Scientist: The target is an M48 family peptidase from Chloroflexota: MDRTVLRSLVDCWAERLGATVRQVRVQRMRRKWASLSSKGTLTLAQDLLTLPQDLVEYAICHELLHQRFPDHSRGFQAMLSAWLPDWQARERRLMARMVS

The starting antibody Fv, numbered sequentially along each chain, is: VH: EVQLQQSGPELVKPGASVKISCKASGYTLTVSFMNWMKQSPEKSLEWIGEIYTYSGSTTDNQKFKAKATLTVDKSSSTAYMQLKSLTSEDSAVYYCARGSRYYWGQGTSVTVSS VL: DIVLTQSPASLAVSLGQRATISCRASESLKGPLADRLQWYQQKPGQPPKVLIYAAKKLKSGVPARFSGSGSGTDFSLNIHPVEEDDIAMYFCQQGVTPRPTFGGGTKLEIK

This is the structural model for those sequences.
């Protein structure tokens, strides 16, 4: 995935969800596909960017919603279902790729 | 500068269809949500639906589900809304708007007359 | 659907005075990360133009005499001082859900 397209994707979903992202970084991550710092730095795994864009979108939405919902409570899942209705299918596909 | 250019006014007969275009310039229409709104005379704005330009996926207001079809042509950076089975109740100004409705097209007037 | 009720429907204000427009929501507009309310100005023959987003944040290029206040279900747009260029319709809009809705509008006139 092109870094220009990646930044557009992050900006699009941050705007849609009303989230703040100050910086986007891409680096090697061993245990996570994405993380979001309290200072608004969204870090994405380098390997994530080799995956289909709909999985990248899921990882971004998931991390952005954690700004309000720190766990995977009913509230988190309800918001994710509202904004990304097929998220469970995307999650299953993404989790399958964690098995190397 | 982001600009959304809509197609011109439509005067049509009842029962006809119309296809309104919304061409984006100043950015590429690769990863965006394009919204459509209806504004009837003397009424508030109503949201018709949106299309995610990357996948072509839509989210529709059920009120307009049978009336409006949203599409996008990424190669021309143009979004479309087709309105079918037009009645006088469909006479309105229709707007496209990007994202969370920060940038709007100039509007397309549709007049349905017998 | 979340209903947005604007008041008043029409408002006449003298130049230099304060105009206050109210928007009340049938449900909380607290979204994932911010209050999801926007204010628009619409002049005749023109599309709506965003003035305020996230309830209180001024859109770039909008004069500082416009301000937004409120939270939850009760919000206000303030214009002070009112200028002749402010004659327009004003709408609130919620985006706390994927299905946005709009207020009925408030017409601002100069006395």
């Amino acid at each position: 995935m092109d870094r220009t397209v990646l930044r557009s994707l992050v900006d699009c979903w941050a705007e849609r969800l009303g989230a703040t992202v100050r910086q986007v970084r891409v680096q090697r991550m061993r245990r996570k596909w994405a993380s979001l710092s309290s200072k608004g730095t969204l870090t994405l795994a380098q390997d994530l960017l080799t995956l289909p864009q709909d999985l990248v979108e899921y990882a971004i939405c998931h991390e952005l919603l954690h700004q309000r919902f720190p766990d995977h409570s009913r509230g988190f899942q309800a918001m994710l279902s509202a904004w990304l209705p097929d998220w469970q299918a995307r999650e299953r596909r993404l989790m399958a790729r964690m098995v190397s | 500068e982001v600009q959304l250019q809509q197609s011109g006014p439509e005067l049509v007969k009842p029962g006809a269809s119309v296809k309104i275009s919304c061409k984006a310039s100043g950015y590429t229409l690769t990863v965006s949500f394009m919204n459509w709104m209806k504004q009837s005379p003397e009424k508030s704005l109503e949201w018709i639906g949106e299309i995610y330009t990357y996948s072509g996926s839509t989210t529709d207001n059920q009120k307009f589900k049978a009336k409006a079809t949203l599409t996008v042509d990424k190669s021309s950076s143009t979004a479309y809304m087709q309105l079918k089975s037009l009645t006088s109740e469909d006479s309105a100004v229709y707007y496209c708007a990007r994202g969370s409705r920060y940038y709007w097209g100039q509007g397309t007037s549709v007049t349905v007359s017998s | 659907d979340i209903v947005l009720t604007q008041s008043p429907a029409s408002l006449a204000v003298s130049l230099g005075q304060r105009a206050t427009i109210s928007c009340r929501a049938s449900e909380s507009l607290k979204g994932p990360l911010a209050d999801r309310l926007q204010w628009y100005q619409q002049k005749p023959g023109q599309p709506p133009k965003v003035l305020i987003y996230a309830a209180k944040k001024l859109k770039s290029g909008v004069p500082a005499r416009f301000s937004g206040s409120g939270s939850g279900t009760d919000f206000s747009l303030n214009i002070h001082p009112v200028e002749e260029d402010d004659i327009a319709m004003y709408f609130c809009q919620q985006g706390v859900t994927p299905r946005p809705t709009f207020g009925g509008g408030t017409k601002l006139e100069i006395k």

All structures and outcomes here are computed predictions, not measurements.

True or false: light-chain p.Pro98Gln weakens predicted binding.

Colleague: True, it becomes weaker. Proline rests against target Ala82 and Trp83, whereas glutamine only grazes Ala82. That nonpolar patch probably suits a compact ring better than a flexible amide. Proline stays.

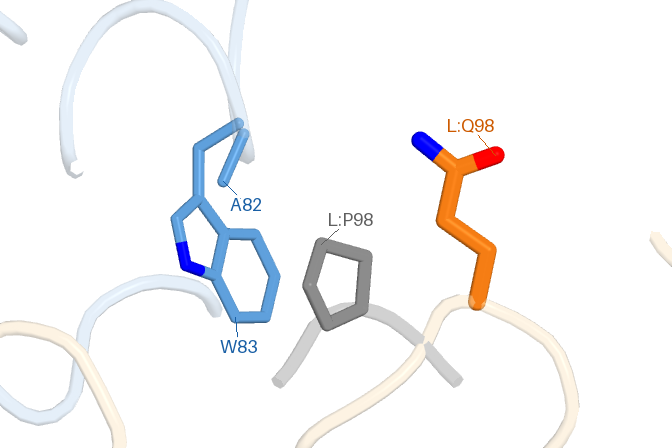
Light-chain p.Pro98Gln, with the old side chain gray, the new one orange, and target Ala82 and Trp83 blue. Throughout, dashed lines are the polar contacts of just the one model drawn; a bond that most other predictions lack is treated as absent in the text.

Scientist: Would light-chain p.Gly31Ser make binding worse or better?

Colleague: Better, the predictions say, so it enters the parent sequence. Glycine's backbone hydrogen bond to target Arg68 disappears, and serine finds no steady partner. Light-chain Pro32 and Arg36 gain packing against target Phe69 and Trp83 respectively, while light-chain Leu33 leaves target Gln67. The less flexible serine may act by reshaping its loop, CDR-L1.

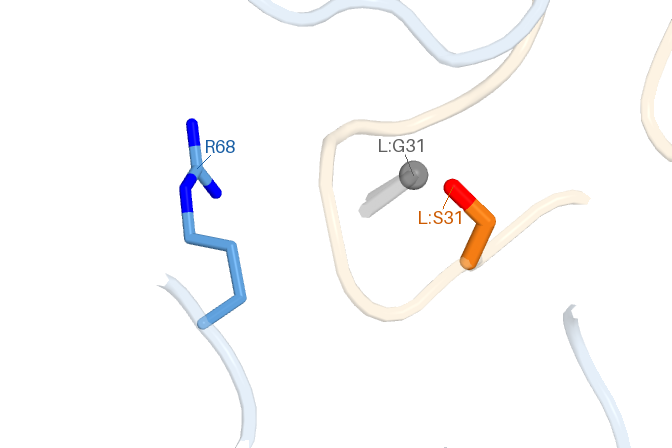
Light-chain p.Gly31Ser beside target Arg68.

Scientist: What's the effect of light-chain p.Leu33Phe + p.Arg36Glu?

Colleague: Negative, with a large predicted loss, so neither is kept. Leucine touches target Leu17, Gly18, Arg68 and Met79; phenylalanine reaches only Gln67. Glutamate loses arginine's hydrogen bonds to the target backbone at Arg16 and Leu17, and its packing against Trp83, although heavy-chain Arg98 gains a salt bridge to target Glu15. Glutamate's side chain cannot donate such bonds, but either replacement could be responsible.

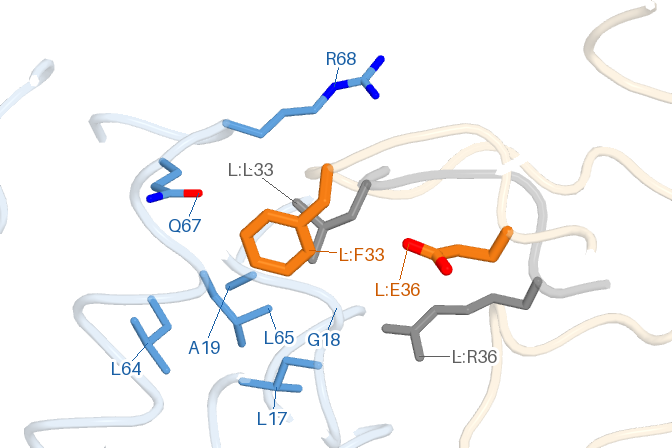
Light-chain p.Leu33Phe + p.Arg36Glu near target Leu17, Gly18, Gln67 and Arg68.

Scientist: True or false: light-chain p.Pro32Val makes a weaker binder.

Colleague: False, predicted binding strengthens, and valine is carried forward. Proline lies against target Phe69 and Met79; valine instead nestles among Leu17, Ala19 and Gln67. Light-chain Lys30 and Ser31 gain backbone hydrogen bonds to target Arg68, and Ser31 also bonds to target Leu17. Removing proline's ring frees a backbone NH and may let the loop settle more favorably.

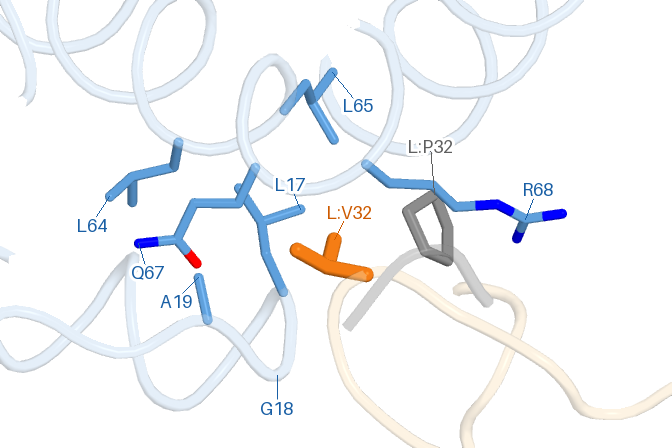
Light-chain p.Pro32Val near target Leu17, Ala19 and Gln67, with the old binder overlaid on the new pose.

Scientist: Would heavy-chain p.Phe33Tyr + p.Tyr102Arg bind worse or better?

Colleague: Better, as modelled, and both join the parent sequence. The ring at 33 keeps target Trp13 and Arg16 but leaves Cys12. At 102, tyrosine only brushes target Glu15, while positively charged arginine packs against it and forms a salt bridge. Heavy-chain Thr30 and Tyr54 also gain hydrogen bonds to target Gln53. Charge pairing is a plausible cause, though this round cannot separate the replacements.

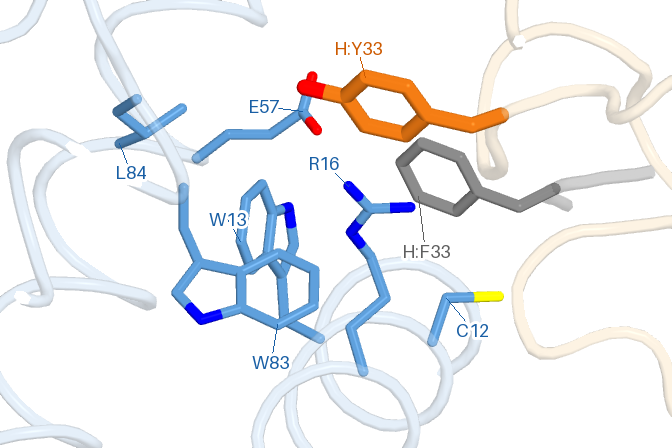
Heavy-chain p.Phe33Tyr near target Cys12, Trp13 and Arg16.

Scientist: What's the effect of light-chain p.Ser31Gly + p.Ala34Asn?

Colleague: Neutral, by prediction, so the parent sequence stands. Glycine keeps the backbone bond to target Arg68 but loses serine's bond to Leu17. Asparagine retains alanine's contacts with target Gly18 and adds a hydrogen bond. The changes may cancel, or both may matter little.

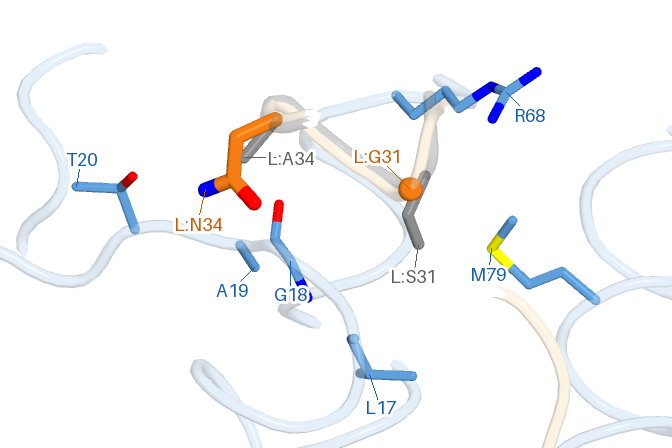
Light-chain p.Ser31Gly + p.Ala34Asn near target Leu17, Gly18 and Arg68.

Scientist: True or false: heavy-chain p.Arg102Gly weakens binding.

Colleague: True, it is predicted to be far weaker, so arginine stays. Glycine loses both the salt bridge and the packing with target Glu15, and heavy-chain Tyr33 and Tyr54 lose contacts too. This suggests arginine is an anchor, though glycine could also loosen CDR-H3.

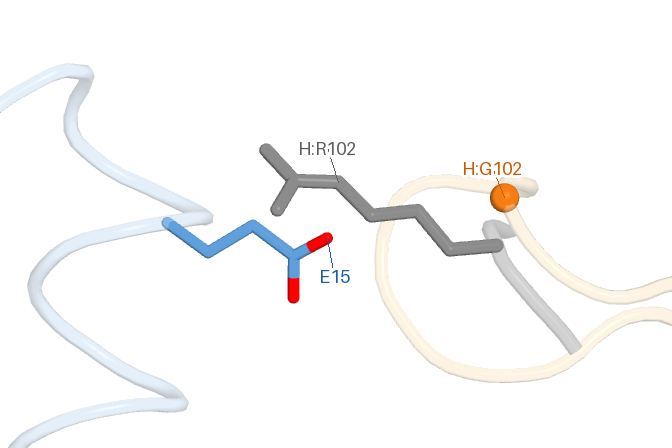
Heavy-chain p.Arg102Gly beside target Glu15.

Scientist: Hypothetically, is heavy-chain p.Ser100Val worse or better?

Colleague: Neither, in the predictions, and serine remains. Serine hydrogen-bonds to target Glu15 and lies against it; valine gives up the bond but touches both Glu15 and Arg16. The extra packing may compensate.

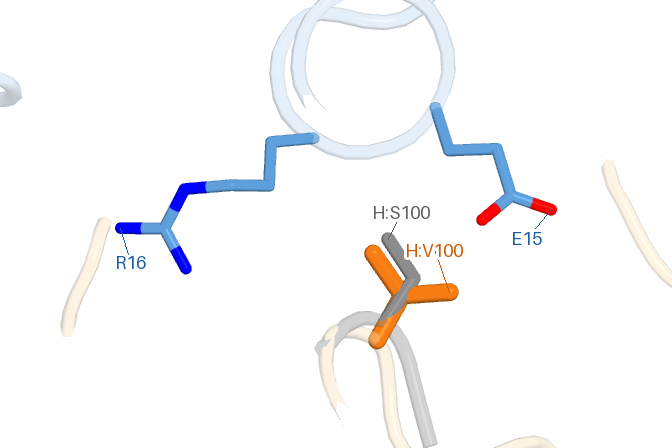
Heavy-chain p.Ser100Val beside target Glu15 and Arg16.

Scientist: And light-chain p.Lys30Leu?

Colleague: Neutral for computed binding, and it isn't kept. Both residues bond to target Arg68 through their backbone, which probably explains why the side chain matters little.

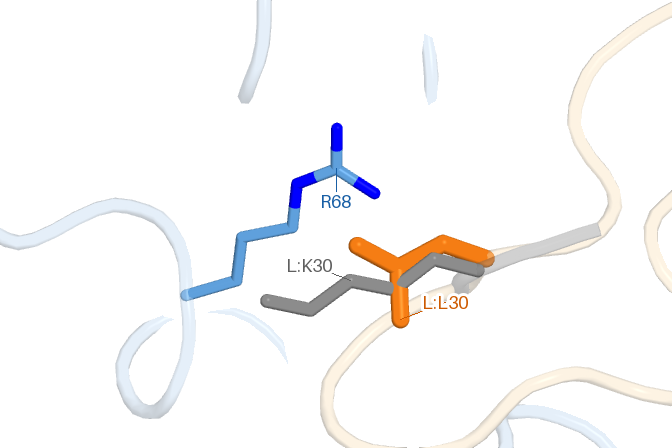
Light-chain p.Lys30Leu beside target Arg68.

Scientist: True or false: heavy-chain p.Thr30Leu + light-chain p.Pro98Thr weakens binding.

Colleague: True, predicted binding falls sharply, and both are dropped. Leucine loses the backbone hydrogen bond from position 30 to target Gln53. At 98, threonine keeps target Trp83 but not Ala82. Heavy-chain Tyr54 also loses its bond to Gln53. With two separate patches disturbed, neither replacement can take all the blame.

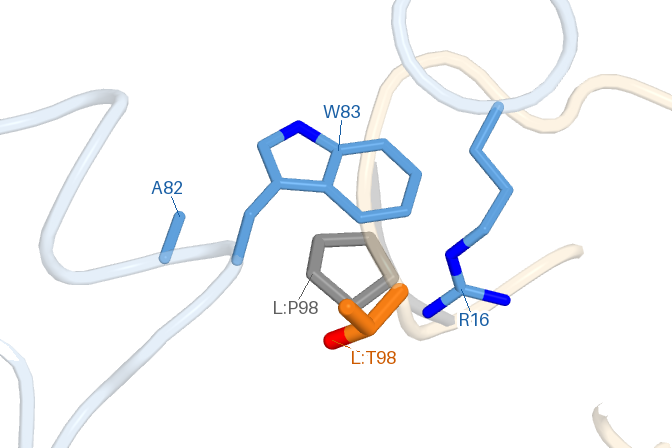
Light-chain p.Pro98Thr near target Arg16, Ala82 and Trp83.

Scientist: Would heavy-chain p.Tyr52Asn be worse or better?

Colleague: Neither; expected binding barely shifts, and tyrosine stays. Tyrosine packs against and hydrogen-bonds to target Glu57, which the shorter asparagine hardly reaches. That contact seems dispensable, although new packing between light-chain Val32 and target Met79 may offset its loss.

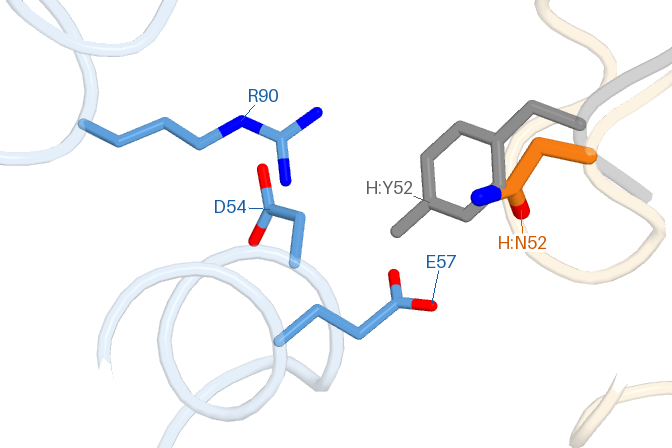
Heavy-chain p.Tyr52Asn near target Asp54, Glu57 and Arg90.

Scientist: What does heavy-chain p.Thr30Ile + p.Tyr54Asp do?

Colleague: Negative, by a wide predicted margin, so the parent sequence holds. Isoleucine trades the backbone bond to target Gln53 for contact with Val5. Tyrosine bonds to target Gln53 and covers both it and target Asp54; aspartate merely skims Gln53. Repulsion between the two aspartates may contribute, but the replacements aren't isolated.

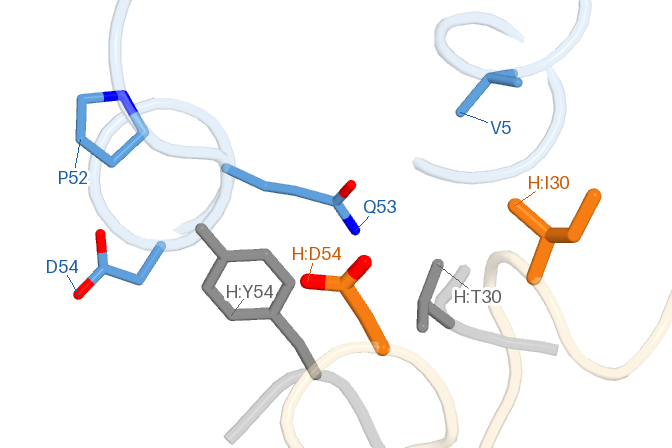
Heavy-chain p.Thr30Ile + p.Tyr54Asp near target Val5, Gln53 and Asp54.

Scientist: True or false: light-chain p.Lys30Leu + p.Gly95Phe gives a weaker binder.

Colleague: True, as modelled, and neither is adopted. Light-chain positions 30 and 31 lose their hydrogen bonds to the target. Phenylalanine, like glycine, only brushes target Arg16 and Trp83, adding a faint touch on Glu15. Since p.Lys30Leu alone is neutral, suspicion falls on the bulky ring, alone or in combination.

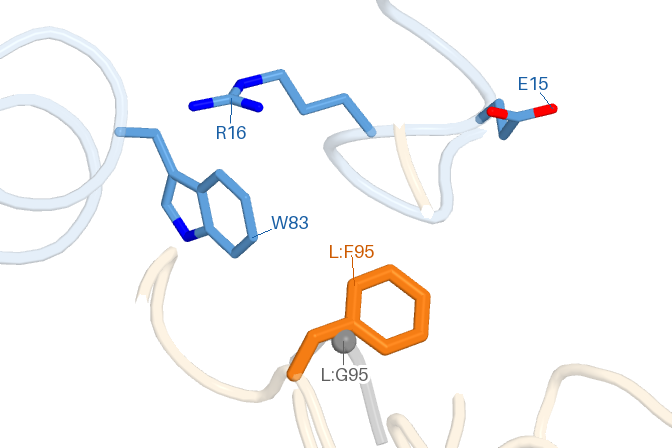
Light-chain p.Gly95Phe near target Glu15, Arg16 and Trp83.

Scientist: Would light-chain p.Ala34Thr make binding worse or better?

Colleague: Neither, by prediction, so alanine remains. Threonine keeps the backbone pairing with target Gly18 and exchanges alanine's packing there for another hydrogen bond. The shared backbone contact is probably what counts.

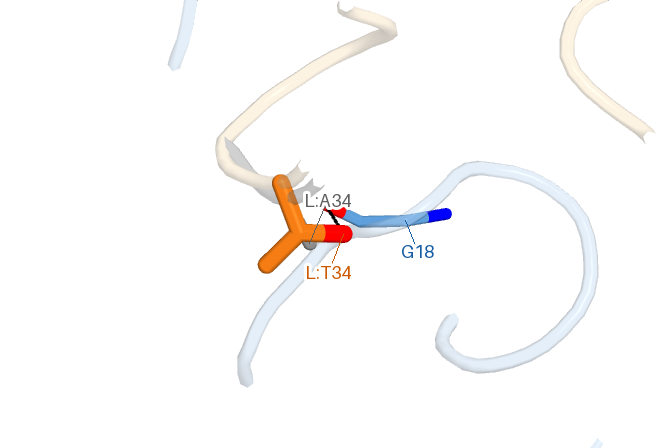
Light-chain p.Ala34Thr beside target Gly18.

Scientist: What's the effect of light-chain p.Leu33Ser?

Colleague: Negative, and the predicted drop is large, so leucine stays. Serine keeps the backbone pairing with target Gly18 and adds hydrogen bonds to Gly18 and Thr20, but loses leucine's packing against Gln67. The heavy chain's contacts with target Trp13 and Gln53 also change. Extra polar bonds, which compete with water, apparently cannot replace leucine's nonpolar bulk.

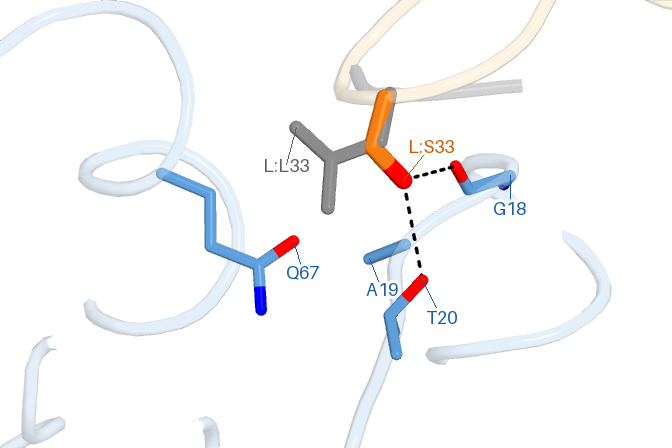
Light-chain p.Leu33Ser near target Gly18, Thr20 and Gln67.

Scientist: True or false: heavy-chain p.Tyr54Leu + light-chain p.Ser31Gly weakens binding.

Colleague: True, modelled binding weakens, and both are discarded. Leucine still touches target Gln53 but lacks tyrosine's hydrogen bond and its contact with target Asp54. Glycine again loses the bond to target Leu17. Its earlier tolerance hints that losing tyrosine matters more, though that round also pairs two replacements.

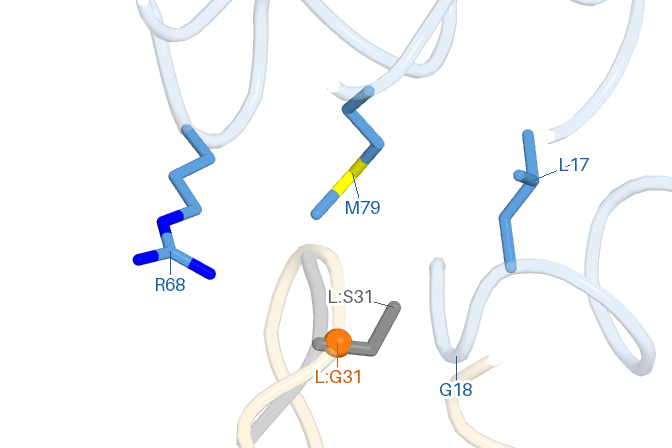
Light-chain p.Ser31Gly near target Leu17, Gly18 and Arg68.

Scientist: Which design comes out best?

Colleague: The one carrying light-chain p.Gly31Ser + p.Pro32Val and heavy-chain p.Phe33Tyr + p.Tyr102Arg. It is predicted to bind far better than the starting antibody, with a confidently modelled interface: VH: EVQLQQSGPELVKPGASVKISCKASGYTLTVSYMNWMKQSPEKSLEWIGEIYTYSGSTTDNQKFKAKATLTVDKSSSTAYMQLKSLTSEDSAVYYCARGSRRYWGQGTSVTVSS VL: DIVLTQSPASLAVSLGQRATISCRASESLKSVLADRLQWYQQKPGQPPKVLIYAAKKLKSGVPARFSGSGSGTDFSLNIHPVEEDDIAMYFCQQGVTPRPTFGGGTKLEIK

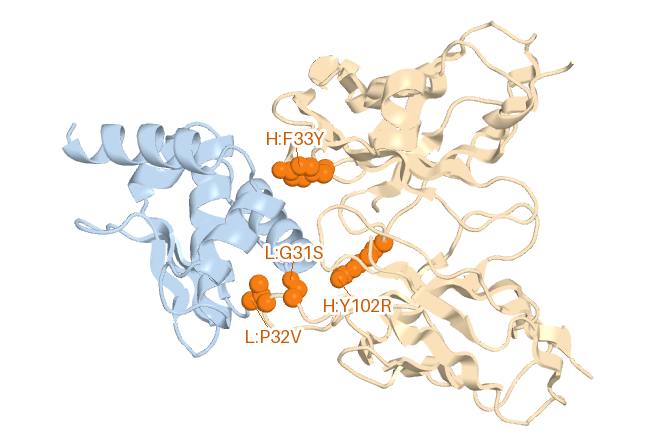
The final complex, with the target pale blue, the binder pale orange and side chains that differ from the start as orange spheres.

Scientist: So what does this target want from a binder?

Colleague: The predictions favor a light-chain CDR-L1 whose backbone bonds to target Leu17, Gly18 and Arg68, with nonpolar Val32 and Leu33 providing packing and Arg36 donating hydrogen bonds to the target backbone. Light-chain Pro98 suits target Ala82 and Trp83. On the heavy chain, they favor a positive Arg102 opposite target Glu15, an aromatic ring at 33 against target Trp13 and Arg16, and Thr30 and Tyr54 bonding to target Gln53, though support for those last three comes from paired replacements.

Heavy-chain 52 and 100 and light-chain 30 and 34 tolerate the single replacements tried. The predictions argue against stripping the side chain from heavy-chain 102 or putting polar residues at light-chain 33 or 98. Less certainly, they disfavor acids at light-chain 36 or heavy-chain 54, and bulk at light-chain 95.